The target is the archaeal tRNA(fMet)-specific endonuclease VapC.

Target sequence: MKYVFDTEAILKFYLGEDGAPTVLELLRQVHDKKVKGYISVINLTEFYYILYRKSPEIAKEKVNNLLSFKLGPHEIKDNDLWREAGKFKAIYNIPLADAFAAATANHLKATLVAGKDADFEGLDVEIMRV

Starting binder: SIEDLLKELLGLLDKYKDFFKEVFKVNKEELDEFVEELKKELKDFFDEKKPGKPEALKEFFKKQIKKLIFFVNN

Folding the sequences together gives this model.
């Protein structure tokens, strides 16, 4: 089983918002190598800058903590990946970071773990909303 | 049974405690004590409210997980 986490899902975990218990269980399973977990470097960048606005030290600490769960940062090395993200942005007019989260999930044949605020209606992607 | 669910949730609190000891900088003794307090609250909720459906027990457990996440992040 493979999961890709969007920015909102990760923020819900750290902020203790609704959905945090579900994300916690998935992250525990990733850490224990029972499932594979990924985050697009685009979503990781978004997580970092949101925290950086509050404190550069908090941003560094929480990113290091997140990566210690053995979550795999997923780089943009395949042209098909960024082309699919661009297509999602163009057709569905979703935020670019959401487009990369969905494209990364499809590229990896993974389930996208996404917050409920993001609009993925109509996209051909397997989604678990949190 | 709802009693089996309670036992499962108590066990999950122990698993999350162990996980958090590995991935967060926490005082291990303080975390042990905090998790025991959460387990007591879960048992007390079960005994006092006698929830007939698992949803009520699961919703209370979600609140306890939010407390635990706050504890390890602060």
């Amino acid at each position: 089983m493979k999961y890709v986490f969007d920015t909102e899902a990760i923020l819900k975990f750290y902020l203790g918002e609704d959905g945090a218990p579900t994300v916690l269980e998935l992250l525990r399973q990733v850490h224990d190598k029972k499932v594979k977990g990924y985050i697009s470097v685009i979503n990781l960048t978004e997580f970092y800058y949101i925290l950086y606005r509050k404190s550069p030290e908090i941003a560094k600490e929480k990113v290091n903590n997140l990566l210690s769960f053995k979550l795999g940062p997923h780089e943009i090395k395949d042209n098909d990946l960024w082309r699919e993200a661009g297509k999602f942005k163009a057709i569905y007019n979703i935020p670019l970071a959401d487009a990369f989260a969905a494209a990364t999930a499809n590229h990896l044949k993974a389930t996208l773990v996404a917050g409920k605020d993001a609009d993925f209606e109509g996209l051909d992607v397997e989604i678990m909303r949190v | 049974s709802i009693e089996d669910l309670l036992k499962e949730l108590l066990g999950l609190l122990d698993k999350y405690k162990d996980f958090f000891k590995e991935v967060f900088k926490v005082n291990k003794e303080e975390l042990d004590e905090f998790v025991e307090e959460l387990k007591k609250e879960l048992k007390d909720f079960f005994d006092e409210k006698k929830p007939g459906k698992p949803e009520a027990l699961k919703e209370f457990f979600k609140k306890q997980i939010k407390k635990l996440i706050f504890f390890v992040n602060n």

Every structure here is a computed model, and every binding outcome is predicted from those models rather than measured.

## Candidate 1: F24->G

The edit F24->G, in a binder loop, leaves predicted affinity about the same. The ring lies against the target's F13, N65 and F69, whereas glycine only grazes N65. Other contacts adjust, with binder F20 reaching target F13 and binder N73 meeting target Y14, which may offset the loss. The starting design remains the baseline.

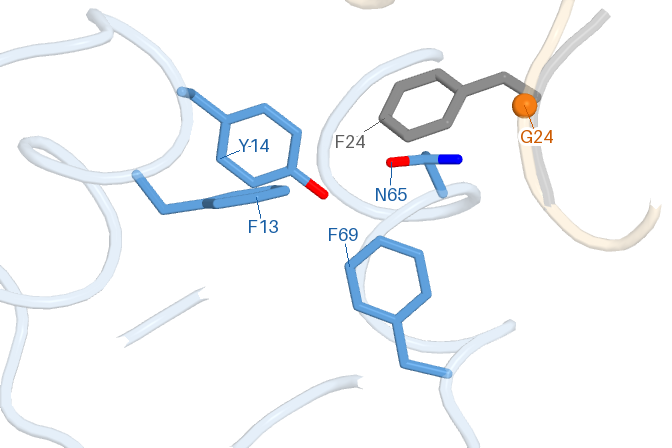
F24->G beside target F13, Y14, N65 and F69, with the old side chain in gray, the new residue in orange and target residues in blue. Each close-up shows one of several predicted models, with close polar atoms joined by dashes; the discussion ignores those that don't recur across predictions.

## Candidate 2: K62->R and K66->T

Together, K62->R and K66->T in the binder's third helix are predicted to weaken binding. R62 stays against target P21 and takes over the salt bridge that K66 makes with target D18, while T66 rests on target G16. The bridge may be worth less from its new position, or threonine may suit the helix poorly. Neither edit is kept.

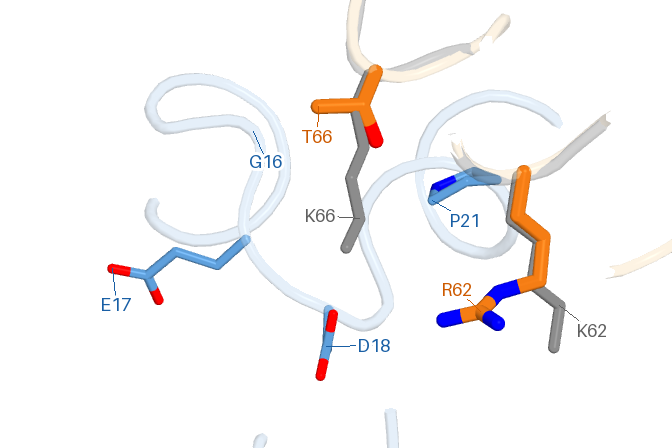
K62->R and K66->T near target G16, E17, D18 and P21.

## Candidate 3: K66->R and F70->R

With K66->R and F70->R in the same helix, predicted affinity rises. Position 66 gives up its salt bridge to target D18 and lies along target G16, E17 and P21. Position 70, previously without a lasting contact, joins the interface, and both arginines hydrogen-bond to the backbone of target G16. Long hydrogen-bond donors plausibly suit this target loop's exposed carbonyls, though neither edit can be credited alone. This becomes the baseline.

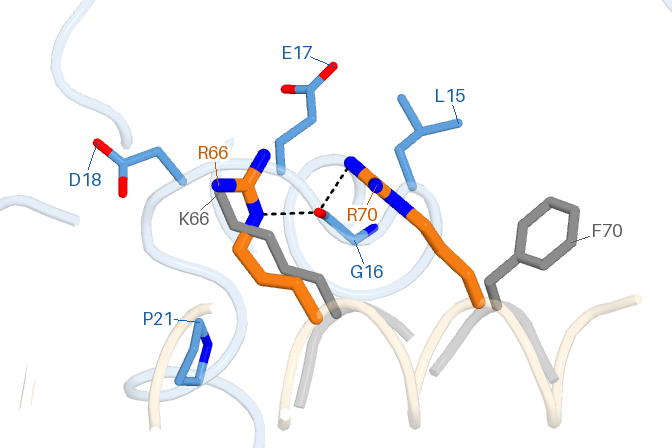
K66->R and F70->R alongside target L15, G16, E17, D18 and P21.

## Candidate 4: Y16->L and F24->H

Combining Y16->L in the first helix with F24->H has little effect on predicted affinity. Leucine retains the tyrosine's contact with target L24 but loses E25 and R28. Histidine trades packing against the target's aromatic residues for a hydrogen bond to its N65. A smaller hydrophobic residue therefore seems tolerable at binder position 16, unless the histidine masks a cost. The baseline stands.

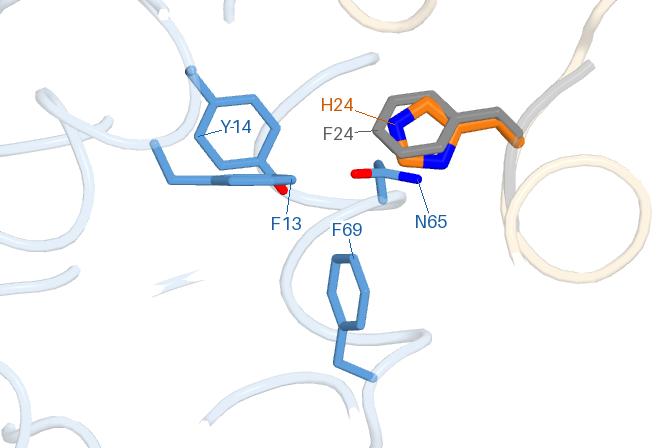
F24->H with target F13, Y14, N65 and F69.

## Candidate 5: F24->S and I65->V

The candidate carrying F24->S in the loop and I65->V in the third helix is expected to be a stronger binder. Serine leaves the target's aromatic patch and only brushes its N65, while binder F20 and N73 settle against target F13 and Y14, respectively. Valine touches target P21 just as isoleucine does. Similar repacking with glycine at position 24 brings no predicted gain, so the contacts do not fully explain this one. Both edits enter the baseline.

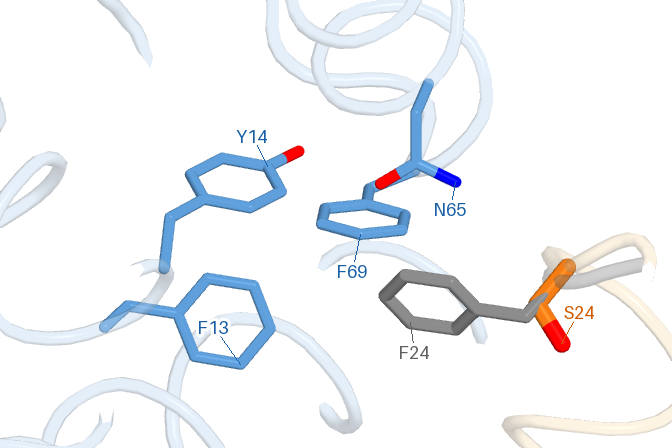
F24->S with target F13, Y14, N65 and F69.

## Candidate 6: Y16->D and V65->K

Y16->D and V65->K are predicted to destabilize the complex severely. The binder can no longer be placed reliably, so there are no new contacts to read. In the baseline, Y16 covers target L24, E25 and R28, and V65 sits on target P21. Burying charges there is probably costly, although the pair does not separate their effects. Both are dropped.

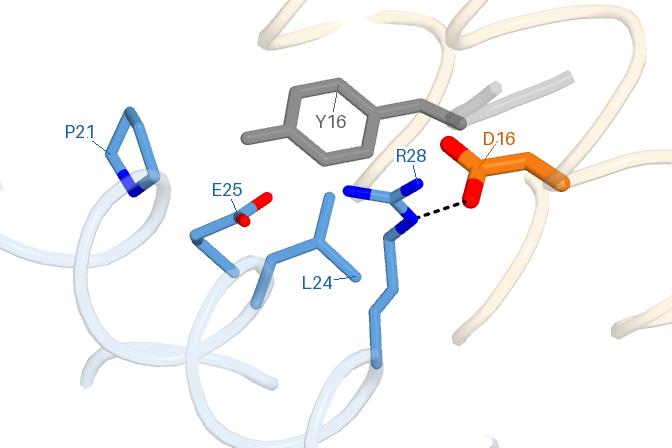
Y16->D with target P21, L24, E25 and R28.

## Candidate 7: I69->V and N73->F

Predicted affinity holds roughly steady with I69->V and N73->F, near the end of the third helix. Valine loses isoleucine's contacts with target F13, A20 and L24 and touches G16 instead. The new phenylalanine spans target F13 and Y14, so packing gained at one site may balance packing lost at the other. The baseline is unchanged.

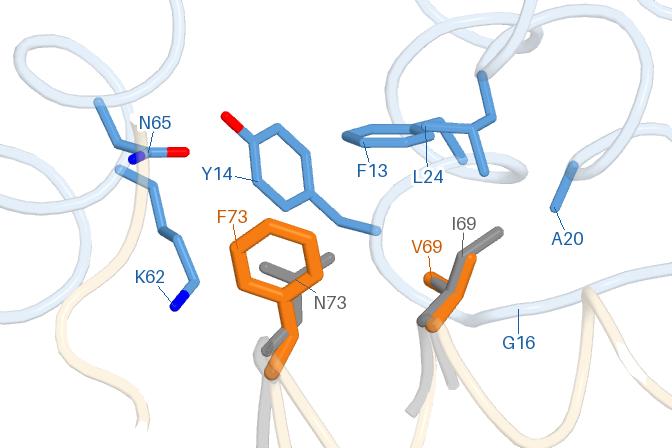
I69->V and N73->F among target F13, Y14, G16, A20, L24, K62 and N65.

## Candidate 8: Y16->D

With Y16->D alone, predicted affinity falls sharply. Aspartate keeps none of the tyrosine's contacts with target L24, E25 and R28, and the binder shifts, taking its K62 off target P21. A short carboxylate probably covers the leucine poorly and is repelled by E25. This edit could by itself account for a loss like candidate 6's, and it is discarded.

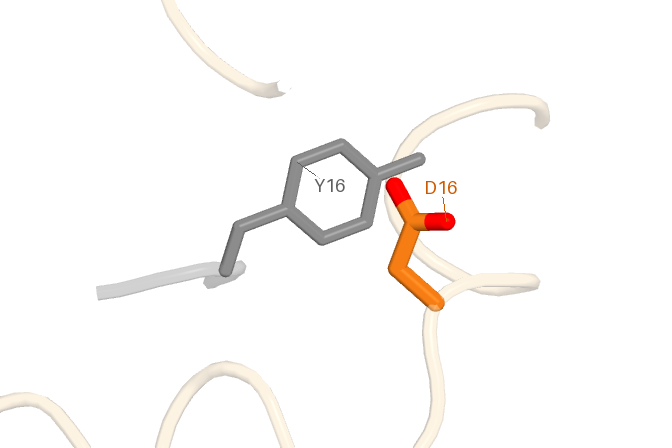
Y16->D, with the old binder superimposed on the new pose and no target residue near enough to draw.

## Candidate 9: K15->E and K62->Y

K15->E in the first helix and K62->Y in the third are predicted to leave binding much as it is. Glutamate replaces a like-charge encounter with target R28 by a salt bridge, and tyrosine keeps the contact with target P21. The bridge looks attractive, but exposed ion pairs compete with water, which may limit its value. Neither edit is carried forward.

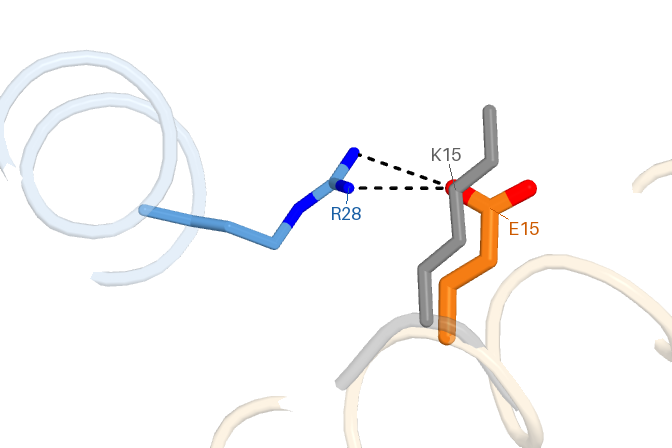
K15->E next to target R28.

## Candidate 10: V23->T

V23->T, at the end of the first helix, is predicted to strengthen binding. Like valine, threonine sits against target H31 and F69 and makes a backbone hydrogen bond to target N65. Nearby, binder F19 now also reaches target L27. A similarly shaped but more polar side chain may suit this partly polar edge, though no new hydrogen bond appears to explain the gain. T23 joins the baseline.

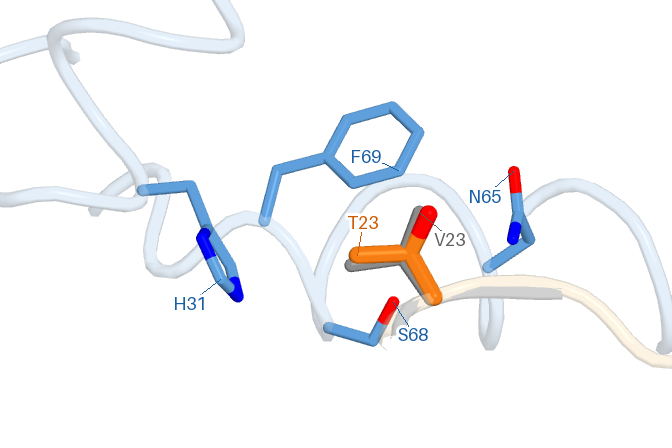
V23->T beside target H31, N65, S68 and F69.

## Candidate 11: K15->A and Y16->W

Predicted affinity decreases with the neighboring edits K15->A and Y16->W. Alanine still touches target R28, and tryptophan reproduces the tyrosine's contacts, including the hydrogen bond to target E25. Binder K62, however, loses target P21. The larger ring may disturb how the helices sit, but the alanine could also contribute. The baseline keeps K15 and Y16.

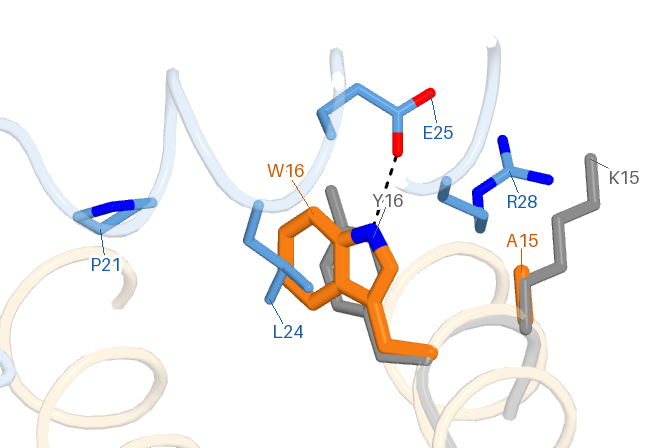
K15->A and Y16->W near target P21, L24, E25 and R28.

## Candidate 12: E22->T and V65->A

E22->T in the first helix and V65->A in the third make no appreciable difference to predicted affinity. Threonine loses glutamate's hydrogen bond to target H31 and scarcely reaches that ring, while alanine still meets target P21. Neither the bond nor valine's extra bulk appears essential, and the baseline stays.

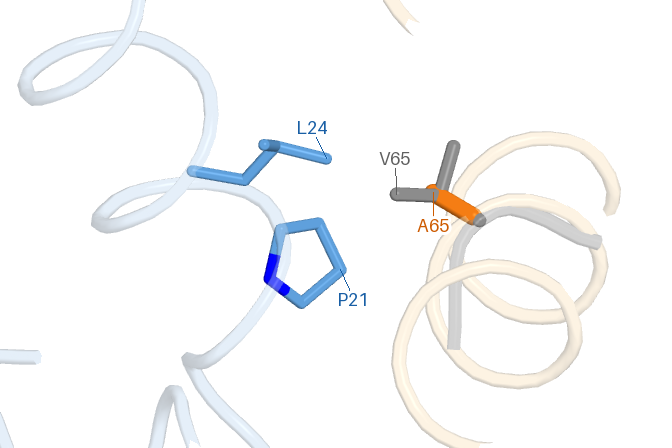
V65->A beside target P21 and L24.

## Candidate 13: F19->M and R66->Y

With F19->M in the first helix and R66->Y in the third, the candidate is expected to bind about as well as the baseline. Methionine keeps target R28, H31 and F69 but loses L24 and L27. Tyrosine hydrogen-bonds to the target backbone at G19 instead of G16. New packing elsewhere, including binder F20 on target F69, may compensate for the losses. The edits are not retained.

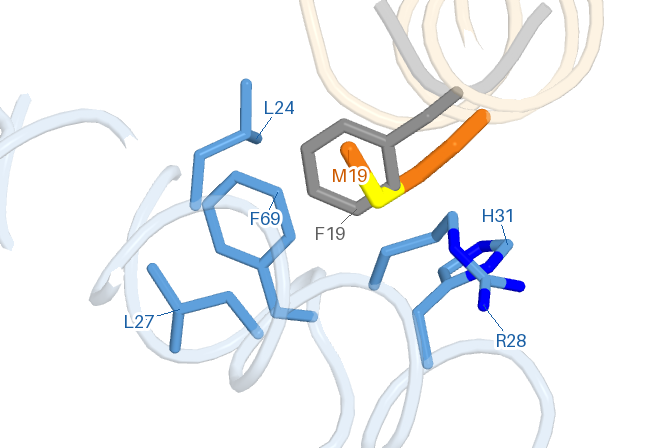
F19->M among target L24, L27, R28, H31 and F69.

## Candidate 14: N27->D and K62->D

Predicted affinity hardly moves with N27->D in a binder loop and K62->D in the third helix. Position 27 has no persistent target contact in either form, and D62 rests on target P21 as the lysine does. That contact seems indifferent to charge. The baseline remains.

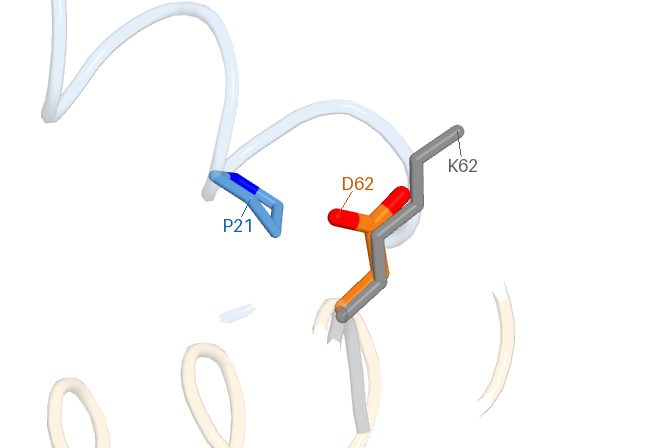
K62->D next to target P21.

## Candidate 15: G52->E and K62->D

Pairing the loop edit G52->E with K62->D likewise leaves predicted affinity level. Position 52 stays off the interface, and D62 again meets target P21. Binder R66 picks up a contact with target D18 without evident benefit, and neither edit is adopted.

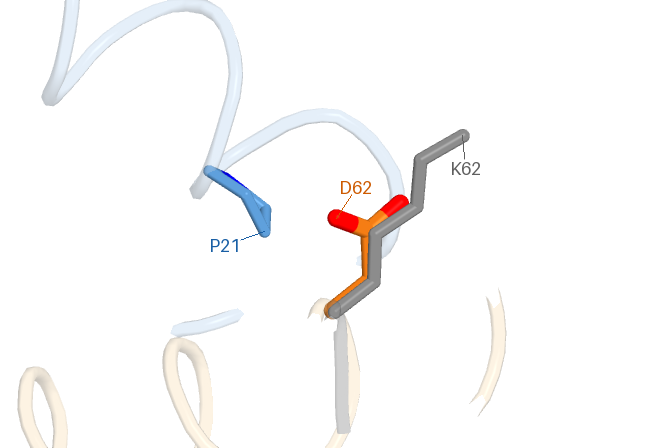
K62->D and target P21 in this candidate.

## Candidate 16: K17->R and K43->R

K17->R and K43->R, in the first and second helices, are predicted neither to stabilize nor to destabilize the complex noticeably. Both preserve charge at positions that make no lasting target contact before or after, which probably explains the result. The baseline is retained.

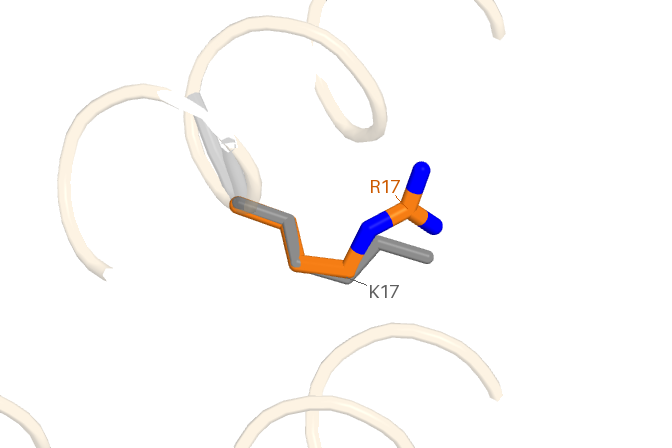
K17->R, with no target residue close enough to be shown.

## The resulting design

The best design is candidate 10, which carries V23->T, F24->S, I65->V, K66->R and F70->R. It is expected to be a much stronger binder than the starting design, and its interface is modeled with confidence.

Final binder: SIEDLLKELLGLLDKYKDFFKETSKVNKEELDEFVEELKKELKDFFDEKKPGKPEALKEFFKKQVRKLIRFVNN

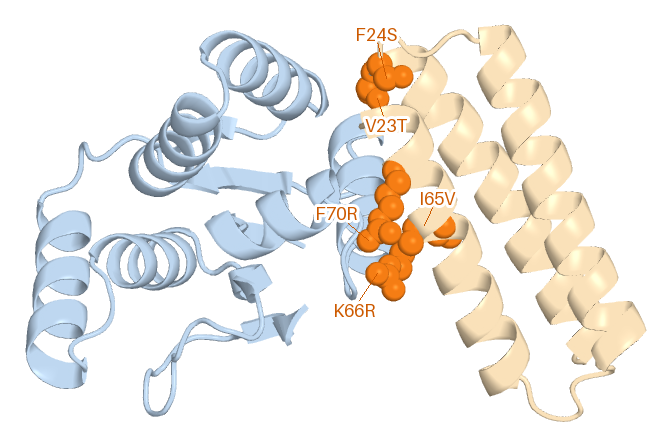
The whole final complex, with the target in pale blue, the binder in pale orange and side chains that differ from the start as orange spheres.

## What this target wants

The predictions favor a hydrophobic center, in which binder Y16, F19, F20 and I69 cover the target surface around F13, L24, L27 and F69. Position 16 is the most clearly sensitive of those tested. Tyrosine serves well, leucine is tolerated in one paired edit, and tryptophan with K15->A is predicted to weaken binding. Aspartate there is the main thing to avoid.

Around that center, the models favor arginines together at binder positions 66 and 70, donating hydrogen bonds to the target backbone at L15 and G16, and they disfavor T66 paired with R62. They prefer threonine to valine at position 23, against target H31 and F69. Binder position 24 needs no aromatic ring, and serine there is favored together with valine at 65, a small nonpolar partner for target P21.

Changing the charge at binder position 62, adding a salt bridge to target R28 and editing residues that stay clear of the interface bring no predicted gain in the combinations tried.